The target was DNA topology modulation protein FlaR from Virgibacillus necropolis.

Target sequence: MKPKKIHIIGSVGSGKTTFARRLSKKMNIAHYELDNVVWNRRENEDVHDVKRSSQERDEYFFKIVNVDAWIVEGVHSVDWVIKSFERADVIIFLDINYFIRIYRIIRRFLLQKLGREKVNYVPSFKIFWKMFKWNRLFEKEKSEILKKIYTYNSNLVILSDNKAVENYIEGIRWQ

Starting nanobody, numbered sequentially along the chain: EVQLVESGGGLVQAGGSLRLSCVASGIDIDKYQIAWYRQPPGNERDWVATIVLDLAFYADSVKGRFTVSRDNAKNTLYLQMNSLEPEDTATYYCWDPFNFIWGQGTLVTVSS

Structure prediction before any mutation:
């Protein structure tokens, strides 16, 4: 079975965006970051991102998930995201080891501070601390997130390490 | 390499009980979400039950009557089916969503 509608859930540091991009390229399916549904991303350097109204967000998200093929990724499990849970062919939960996620967050922060990684904005200690806080919250809420998923969709895959991720990407091309 | 083998199906009267087994080889059921599905005659496969992170999840149609469990030492997933109804008549399958593999299935027939 070859899924066409995929919802990827993972915390900060899980690699969810990289995974989504790889699947999108492999399967030739458009991918969308949920943060970009919440925020209207401006390409002009002088204009900050503008948060969409709830109505605009929901209308945009509905357009994304109302077609036959899509990949969405994010940490969100709030009510407006439920439409994708309902419509997904598979929900992929990236349950990457907590300490590996923390290491990735720290490494990324240091590389951005040293200017050794592509920087979309200057990282601050406040944003860095928020990433730790969000990651810890994700761990606490994991079982409730799973319960919410199973209310709407039974087809869940948990990927818990890089090897599982690689094997899944190779396997997804099965007819 | 990876195989899922279901067993324990048969003919049972309504109100009766059966216990299905799904023996996995080539994968560790503790790491992967092997799920129970069923296919009623002439219909699509429907999800029945799954264990994820030691939490059990059930389709609404079987809640309170079916219990999913596992024995990690035997690499086996179980489905205890109680208070069976004729609507439970189906071929029951194990599904490995990670490797995209179905078992062969085991037939359960519930007569009135």
């Amino acid at each position: 079975m070859k899924p066409k509608k995929i919802h990827i859930i993972g915390s900060v540091g899980s690699g969810k965006t990289t995974f989504a991009r790889r699947l999108s390229k492999k399967m030739n399916i458009a991918h969308y970051e949920l943060d970009n549904v919440v925020w209207n991303r401006r390409e002009n350097e002088d204009v900050h991102d503008v948060k969409r109204s709830s109505q605009e967000r929901d209308e945009y998200f509905f357009k994304i998930v109302n077609v036959d093929a899509w990949i969405v990724e994010g940490v969100h499990s709030v009510d407006w995201v439920i439409k994708s849970f309902e419509r997904a062919d598979v929900i992929i939960f990236l349950d990457i080891n907590y300490f590996i996620r923390i290491y990735r967050i720290i490494r990324r922060f240091l590389l951005q501070k040293l200017g050794r990684e592509k920087v979309n904005y200057v990282p601050s200690f406040k944003i860095f601390w928020k990433m730790f806080k969000w990651n810890r919250l994700f761990e606490k809420e994991k079982s409730e997130i799973l319960k919410k998923i199973y209310t709407y969709n039974s087809n869940l895959v948990i990927l818990s390490d890089n090897k599982a991720v690689e094997n899944y990407i190779e396997g997804i091309r099965w007819q | 390499e990876v195989q899922l083998v279901e067993s324990g199906g048969g003919l049972v009267q309504a109100g009766g009980s059966l216990r299905l087994s799904c023996v996995a080889s080539g994968i560790d059921i503790d790491k992967y979400q092997i799920a129970w599905y069923r296919q009623p005659p002439g219909n699509e496969r429907d999800w029945v039950a799954t264990i994820v992170l030691d939490l059990a999840f059930y389709a609404d149609s079987v809640k309170g009557r079916f219990t999913v469990s596992r024995d990690n030492a035997k690499n086996t997933l179980y489905l205890q089916m109680n208070s069976l109804e004729p609507e439970d008549t189906a071929t029951y399958y194990c599904w490995d969503p990670f490797n995209f593999i179905w078992g062969q299935g085991t037939l359960v027939t519930v007569s009135s």

All structures and binding outcomes here were computed, not measured.

The first mutant had leucine in place of Gln33, a CDR1 residue that lay against the target's strand residue Ile158. The modelled interface deteriorated sharply from the starting design, which remained the reference. No reliable binding pose emerged. Leucine cannot form side-chain hydrogen bonds, so this site may need a polar group.

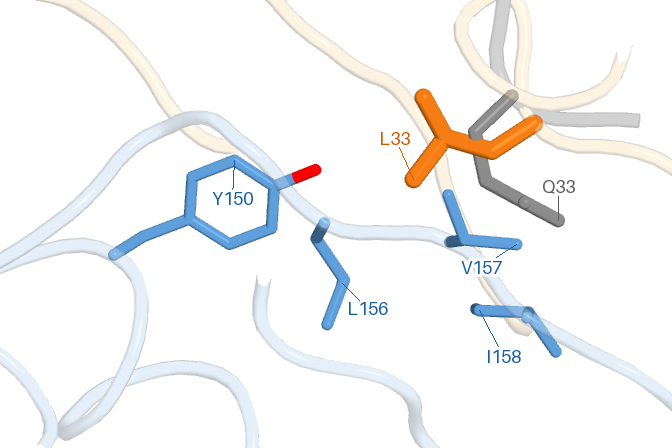
Leucine in place of Gln33 near target Leu156 and Ile158, with the old side chain gray, the new one orange and target residues blue. Dashes in these pictures mark polar contacts in a single prediction; only those that persist from model to model count as bonds in the text.

Next came tryptophan in place of Thr50 in CDR2 and histidine in place of Phe100 in CDR3. The threonine had touched the target's Tyr150, and the phenylalanine its Tyr168 and Ile172. Computed binding fell steeply, and the mutant could not be placed with confidence. Crowding at 50 or lost hydrophobic contact at 100 could have been responsible.

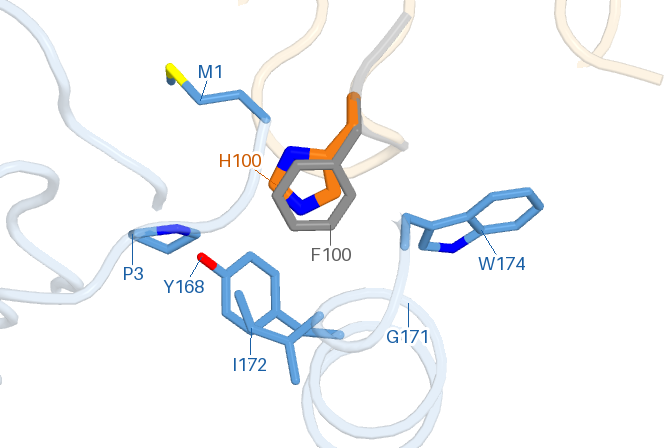
Histidine in place of Phe100, overlaid on the reference pose, near target Tyr168, Gly171 and Ile172.

Another mutant carried tyrosine in place of Phe57 and leucine in place of Phe98. In CDR2, Phe57 had rested on the target's helical Leu146, Lys147 and Tyr150; in CDR3, Phe98 had reached its Leu159, Ala164, Asn167 and Tyr168. This pair underperformed in silico. Tyr57 kept the same partners, but Leu98 met only the target's Val157. The binder's Val52 and Leu53 also lost contact with target Leu146, suggesting that CDR2 sat less snugly.

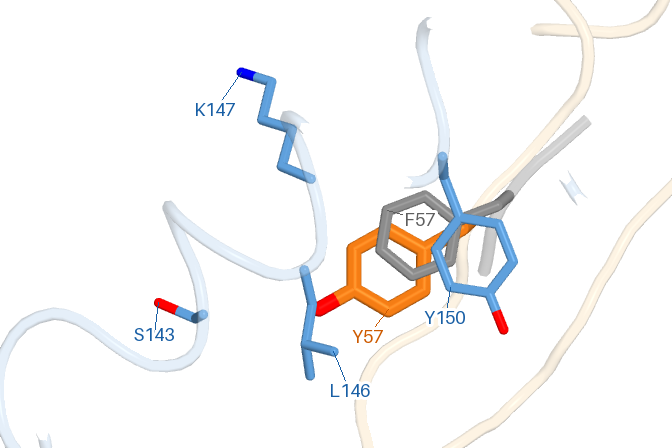
Tyrosine in place of Phe57 beside target Leu146, Lys147 and Tyr150.

Phenylalanine in place of Leu55, a CDR2 neighbour of the target's Ser143, was combined with leucine in place of Phe57. Computed binding was essentially unchanged, and the reference stayed. Leu57 gave up target Leu146, while Phe55 extended to Leu146 and Lys147. One position may have compensated for the other.

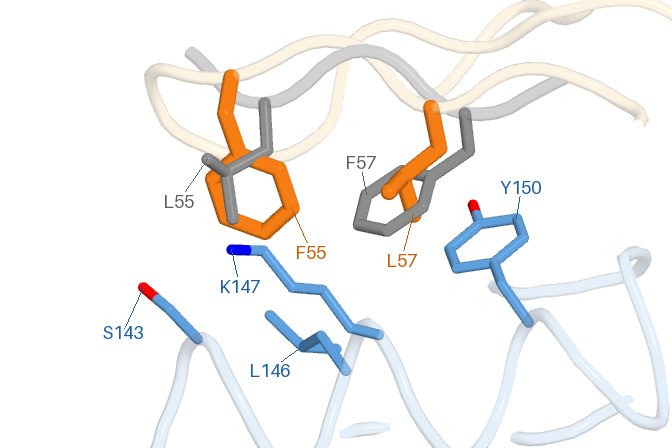
Phenylalanine in place of Leu55 and leucine in place of Phe57, near target Ser143, Leu146, Lys147 and Tyr150.

Asparagine in place of Gln33 was then paired with lysine in place of Phe98, changing the contact with target Ile158 and the broader one around Leu159 and Tyr168. This mutant was predicted to bind more tightly and became the reference. Asn33 hydrogen-bonded to the backbone of target Leu156 and Ile158, and the binder's framework Tyr37 gained a hydrogen bond to target Asn155. Lys98 touched only Leu159 and Ala164. A short amide suits an exposed strand edge, although neither mutation could be credited alone.

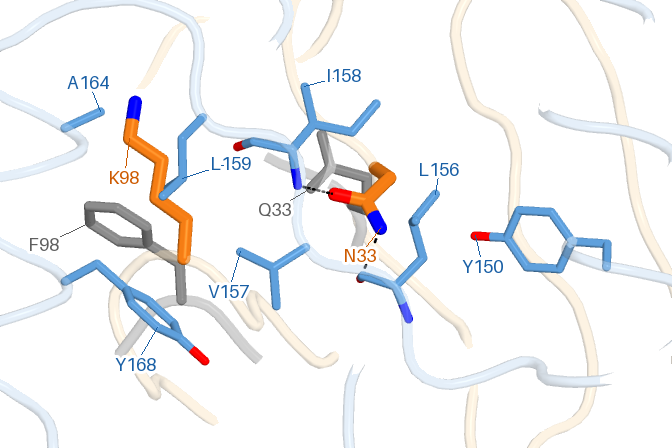
Asparagine in place of Gln33 and lysine in place of Phe98, along target Leu156 to Leu159.

Threonine in place of Asn33 altered that backbone-bonding residue, while histidine in place of Leu53 altered a CDR2 contact with the target's Lys142 and Leu146. The predicted effect was strongly negative, with no dependable pose. Threonine might not reproduce the amide's bonds, and histidine is more polar than leucine; either could have mattered.

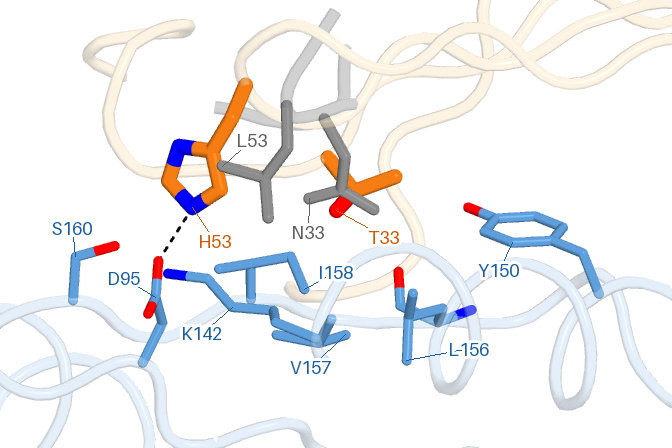
Threonine in place of Asn33 and histidine in place of Leu53, near target Lys142, Leu156 and Ile158.

Glutamate in place of Asp30 lengthened a CDR1 side chain that had no persistent partner on the target. The predicted effect was neutral, so aspartate stayed. Glu30 found no lasting partner either, as might be expected for a like-charged exchange outside the interface.

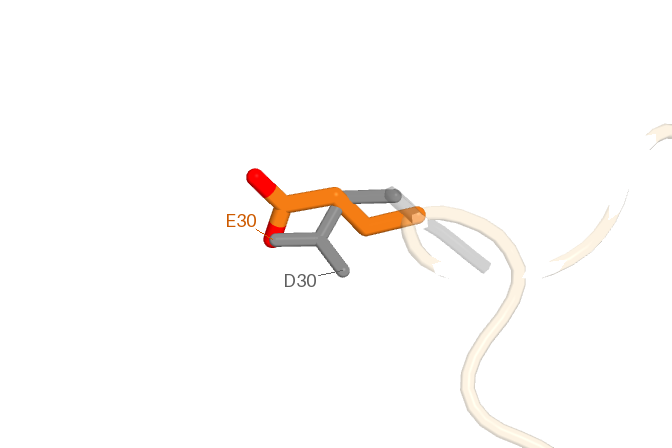
Glutamate in place of Asp30, with no target residue close enough to be drawn.

The following mutant had leucine in place of both Val52 and Phe57 in CDR2. Both had touched the target's Leu146 and Tyr150, with the valine also reaching Ile158 and the phenylalanine Lys147. Computed binding went down sharply, leaving no credible pose. Leu57 had been tolerated alongside Phe55, so the cause could have been extra bulk at 52, the absence of that compensating ring, or both.

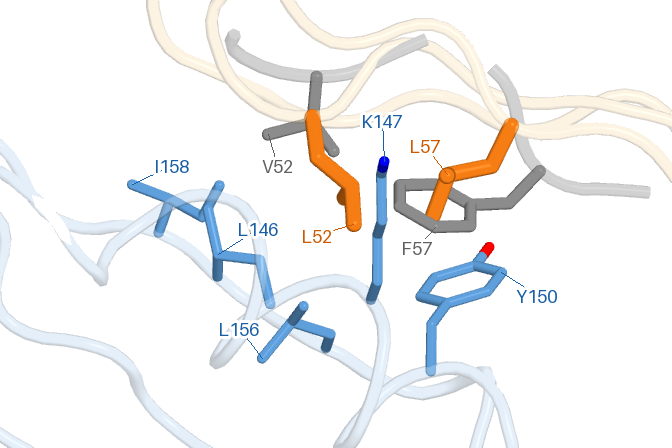
Leucine in place of Val52 and Phe57, near target Leu146, Tyr150 and Ile158.

Arginine was introduced in place of both Lys31, a CDR1 residue without steady target contact, and Lys98, which touched the target's Leu159 and Ala164. The modelled interface improved, and both mutations entered the reference. Arg31 only grazed target Ser160, and Arg98 retained just Leu159, so the contacts did not explain the gain.

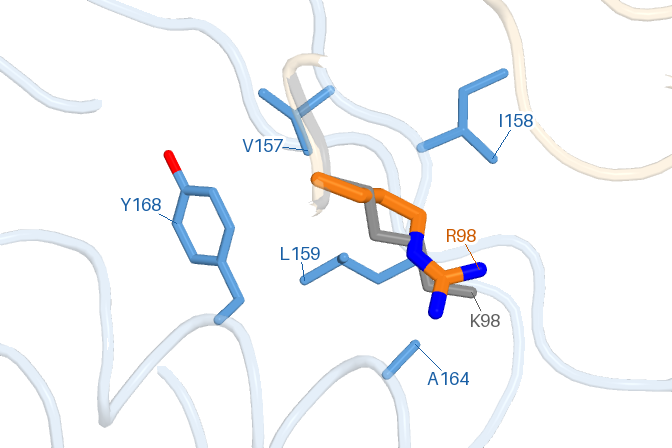
Arginine in place of Lys98 near target Leu159, Ala164 and Tyr168.

Aspartate in place of Leu55 came with asparagine in place of Phe100. The leucine had touched the target's Ser143, and the ring now spanned its Tyr168, Gly171, Ile172 and Gln175. The mutant was predicted to bind far more weakly. Asp55 formed a hydrogen bond to Ser143, but Asn100 held no lasting contact. The new bond apparently could not make up for removing two hydrophobic side chains.

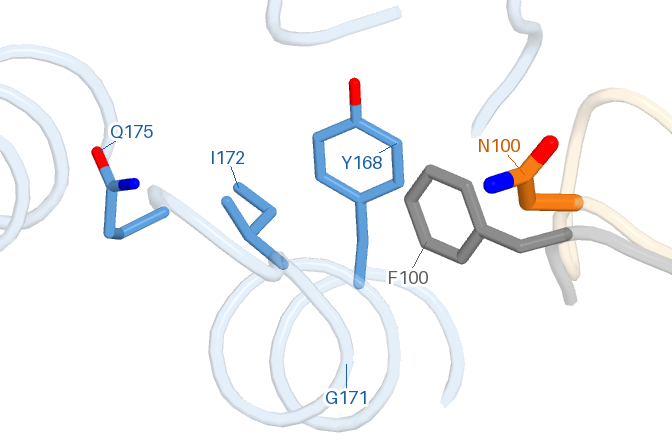
Asparagine in place of Phe100 near target Tyr168, Gly171, Ile172 and Gln175.

Phenylalanine in place of Val52 was tested with glutamate in place of Phe100, affecting the target patches around Leu146 and Tyr168, respectively. This combination badly underperformed in silico, and its pose was uncertain. A ring may have been too large at 52, and a charge poorly suited to the largely nonpolar site at 100.

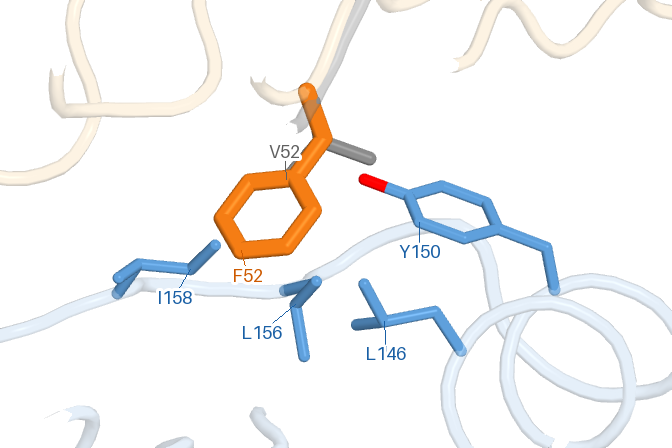
Phenylalanine in place of Val52, overlaid on the reference pose, near target Leu146, Tyr150, Leu156 and Ile158.

Then came arginine in place of Asn33, which in this reference only brushed the target's Ile158, and tyrosine in place of Leu53, which lay on its Lys142 and Leu146. The modelled interface deteriorated greatly. Arg33 also just brushed Ile158, while Tyr53 kept the leucine's partners and added a hydrogen bond to target Asp95. These contacts offered no clear reason for the loss.

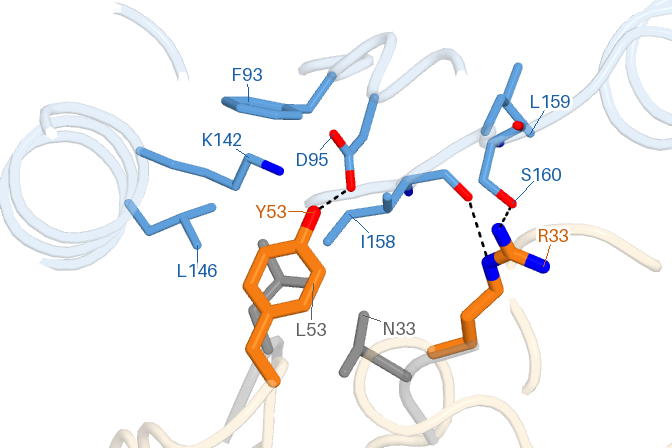
Arginine in place of Asn33 and tyrosine in place of Leu53, near target Asp95, Lys142, Leu146 and Ile158.

Histidine in place of Phe57 was a single change to the ring covering the target's Leu146, Lys147 and Tyr150. Computed binding dropped substantially. His57 kept the latter two partners but lost Leu146. The smaller, more polar ring probably covered this helix less well, and no larger neighbour made up the difference.

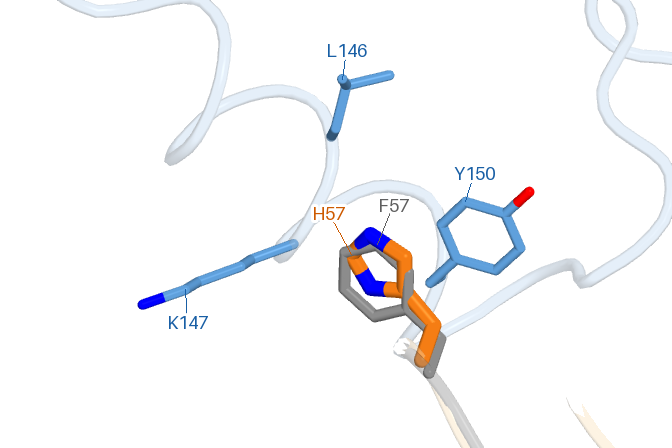
Histidine in place of Phe57 beside target Leu146, Lys147 and Tyr150.

Alanine in place of Arg98 removed most of a side chain that leaned on the target's Leu159. The mutant outperformed the reference in silico and replaced it. Ala98 made only light contacts, with target Val157, Ile158, Leu159 and Tyr168. However, the binder's Arg31 gained a backbone hydrogen bond with target Ser160, and its Asn33 now packed against Val157. Removing the long, charged side chain may have let CDR1 settle against the strand.

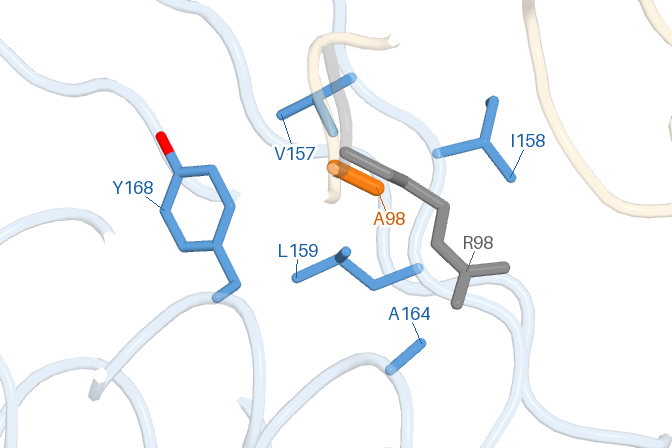
Alanine in place of Arg98 near target Val157, Ile158, Leu159 and Tyr168.

Tyrosine in place of Leu55 accompanied glycine in place of Phe57. Together, the old residues had covered the target's Ser143, Leu146, Lys147 and Tyr150. The predicted effect was negative and large. Tyr55 took over Lys147 and Tyr150, and the binder's Asp54 hydrogen-bonded to Ser143, but Gly57 had no stable contact. Neither mutated position touched Leu146, which may explain why this exchange fared worse than Phe55 with Leu57.

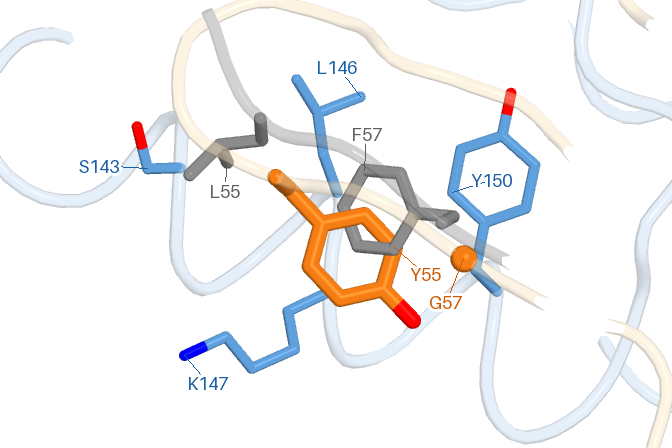
Tyrosine in place of Leu55 and glycine in place of Phe57, near target Ser143, Leu146, Lys147 and Tyr150.

Histidine in place of Phe100 was now tested alone, where the ring lay on the target's Tyr168, Gly171 and Ile172. Weaker binding was predicted. His100 hydrogen-bonded to the Tyr168 backbone, and the binder's Asn99 to target Asn167, but contact with Ile172 disappeared. Hydrophobic coverage seemed to be worth more here than the added bonds.

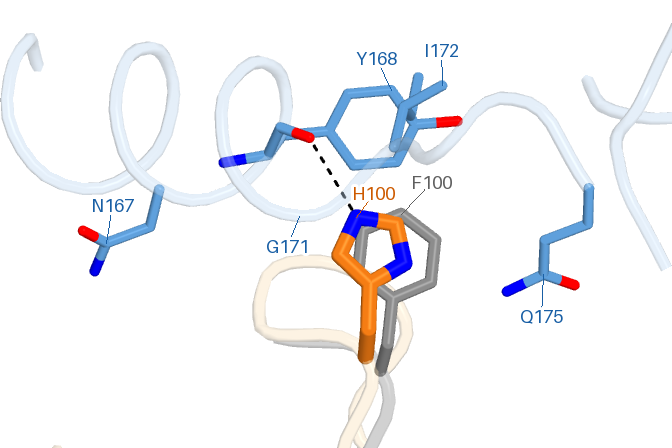
Histidine in place of Phe100 near target Asn167, Tyr168, Gly171 and Ile172.

Lysine in place of Asn33 changed a residue that hydrogen-bonded to the backbone of target Leu156 and Ile158 and packed against Val157 and Ile158. Computed binding went down. Lys33 kept the bond to Leu156 but lost the one to Ile158. An amide can both donate and accept hydrogen bonds, whereas lysine's amino group only donates, which probably accounted for the difference.

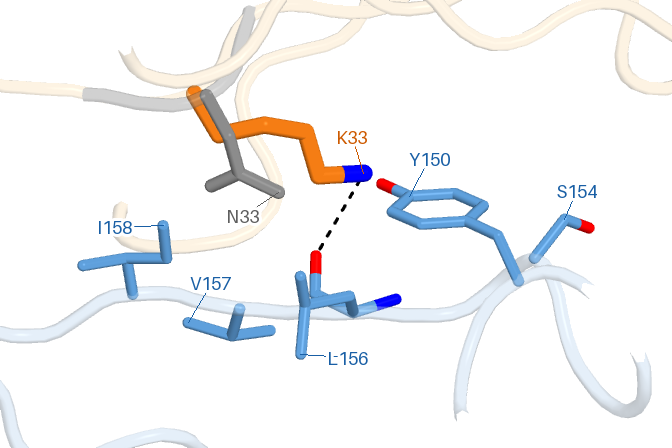
Lysine in place of Asn33 beside target Leu156, Val157 and Ile158.

Tryptophan in place of Arg31 replaced a residue with a salt bridge to the target's Asp161 and a backbone hydrogen bond with its Ser160. Predicted binding held about level, and arginine was retained. The backbone bond survived while the salt bridge was lost, suggesting that the charge pair was dispensable.

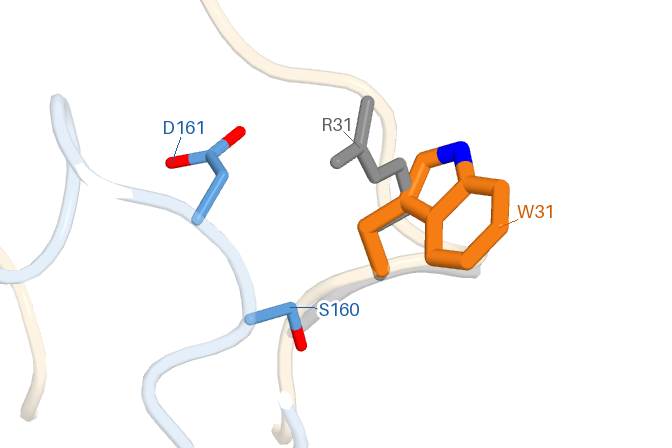
Tryptophan in place of Arg31 near target Ser160 and Asp161.

The best design overall carried arginine in place of Lys31, asparagine in place of Gln33 and alanine in place of Phe98. It was predicted to bind far more tightly than the starting nanobody, with a confidently modelled interface.

Final sequence: EVQLVESGGGLVQAGGSLRLSCVASGIDIDRYNIAWYRQPPGNERDWVATIVLDLAFYADSVKGRFTVSRDNAKNTLYLQMNSLEPEDTATYYCWDPANFIWGQGTLVTVSS

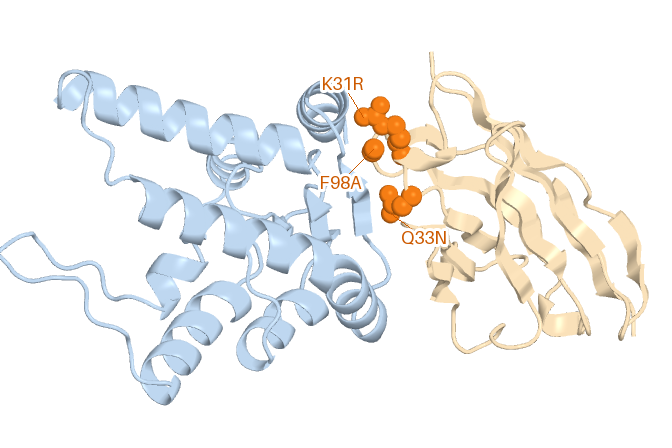
The whole final complex, with the target pale blue, the binder pale orange and side chains that differ from the start as orange spheres.

The predictions favored hydrophobic coverage of two helical patches on the target, with hydrogen bonds to the strand between them. The patch around Leu146 and Tyr150 was served by the binder's Val52, Leu53, Leu55 and Phe57, and the patch at Tyr168, Gly171 and Ile172 by its Phe100. At the strand, the preferred residue was Asn33, whose short amide could bond to the backbone of target Leu156 and Ile158. Alanine did best at binder position 98, while position 31 accepted arginine or tryptophan. The binder's Tyr37, Trp47 and Pro97 added contacts but were never varied.

The predictions argued against polar replacements at binder positions 57 and 100, against leaving target Leu146 less covered, and against leucine or long basic side chains at binder position 33. Larger residues at binder positions 50 and 52, and rings at 53, also looked unfavorable, though they were tested only alongside other mutations. In these models, new hydrogen bonds did not repay lost hydrophobic packing on the helices.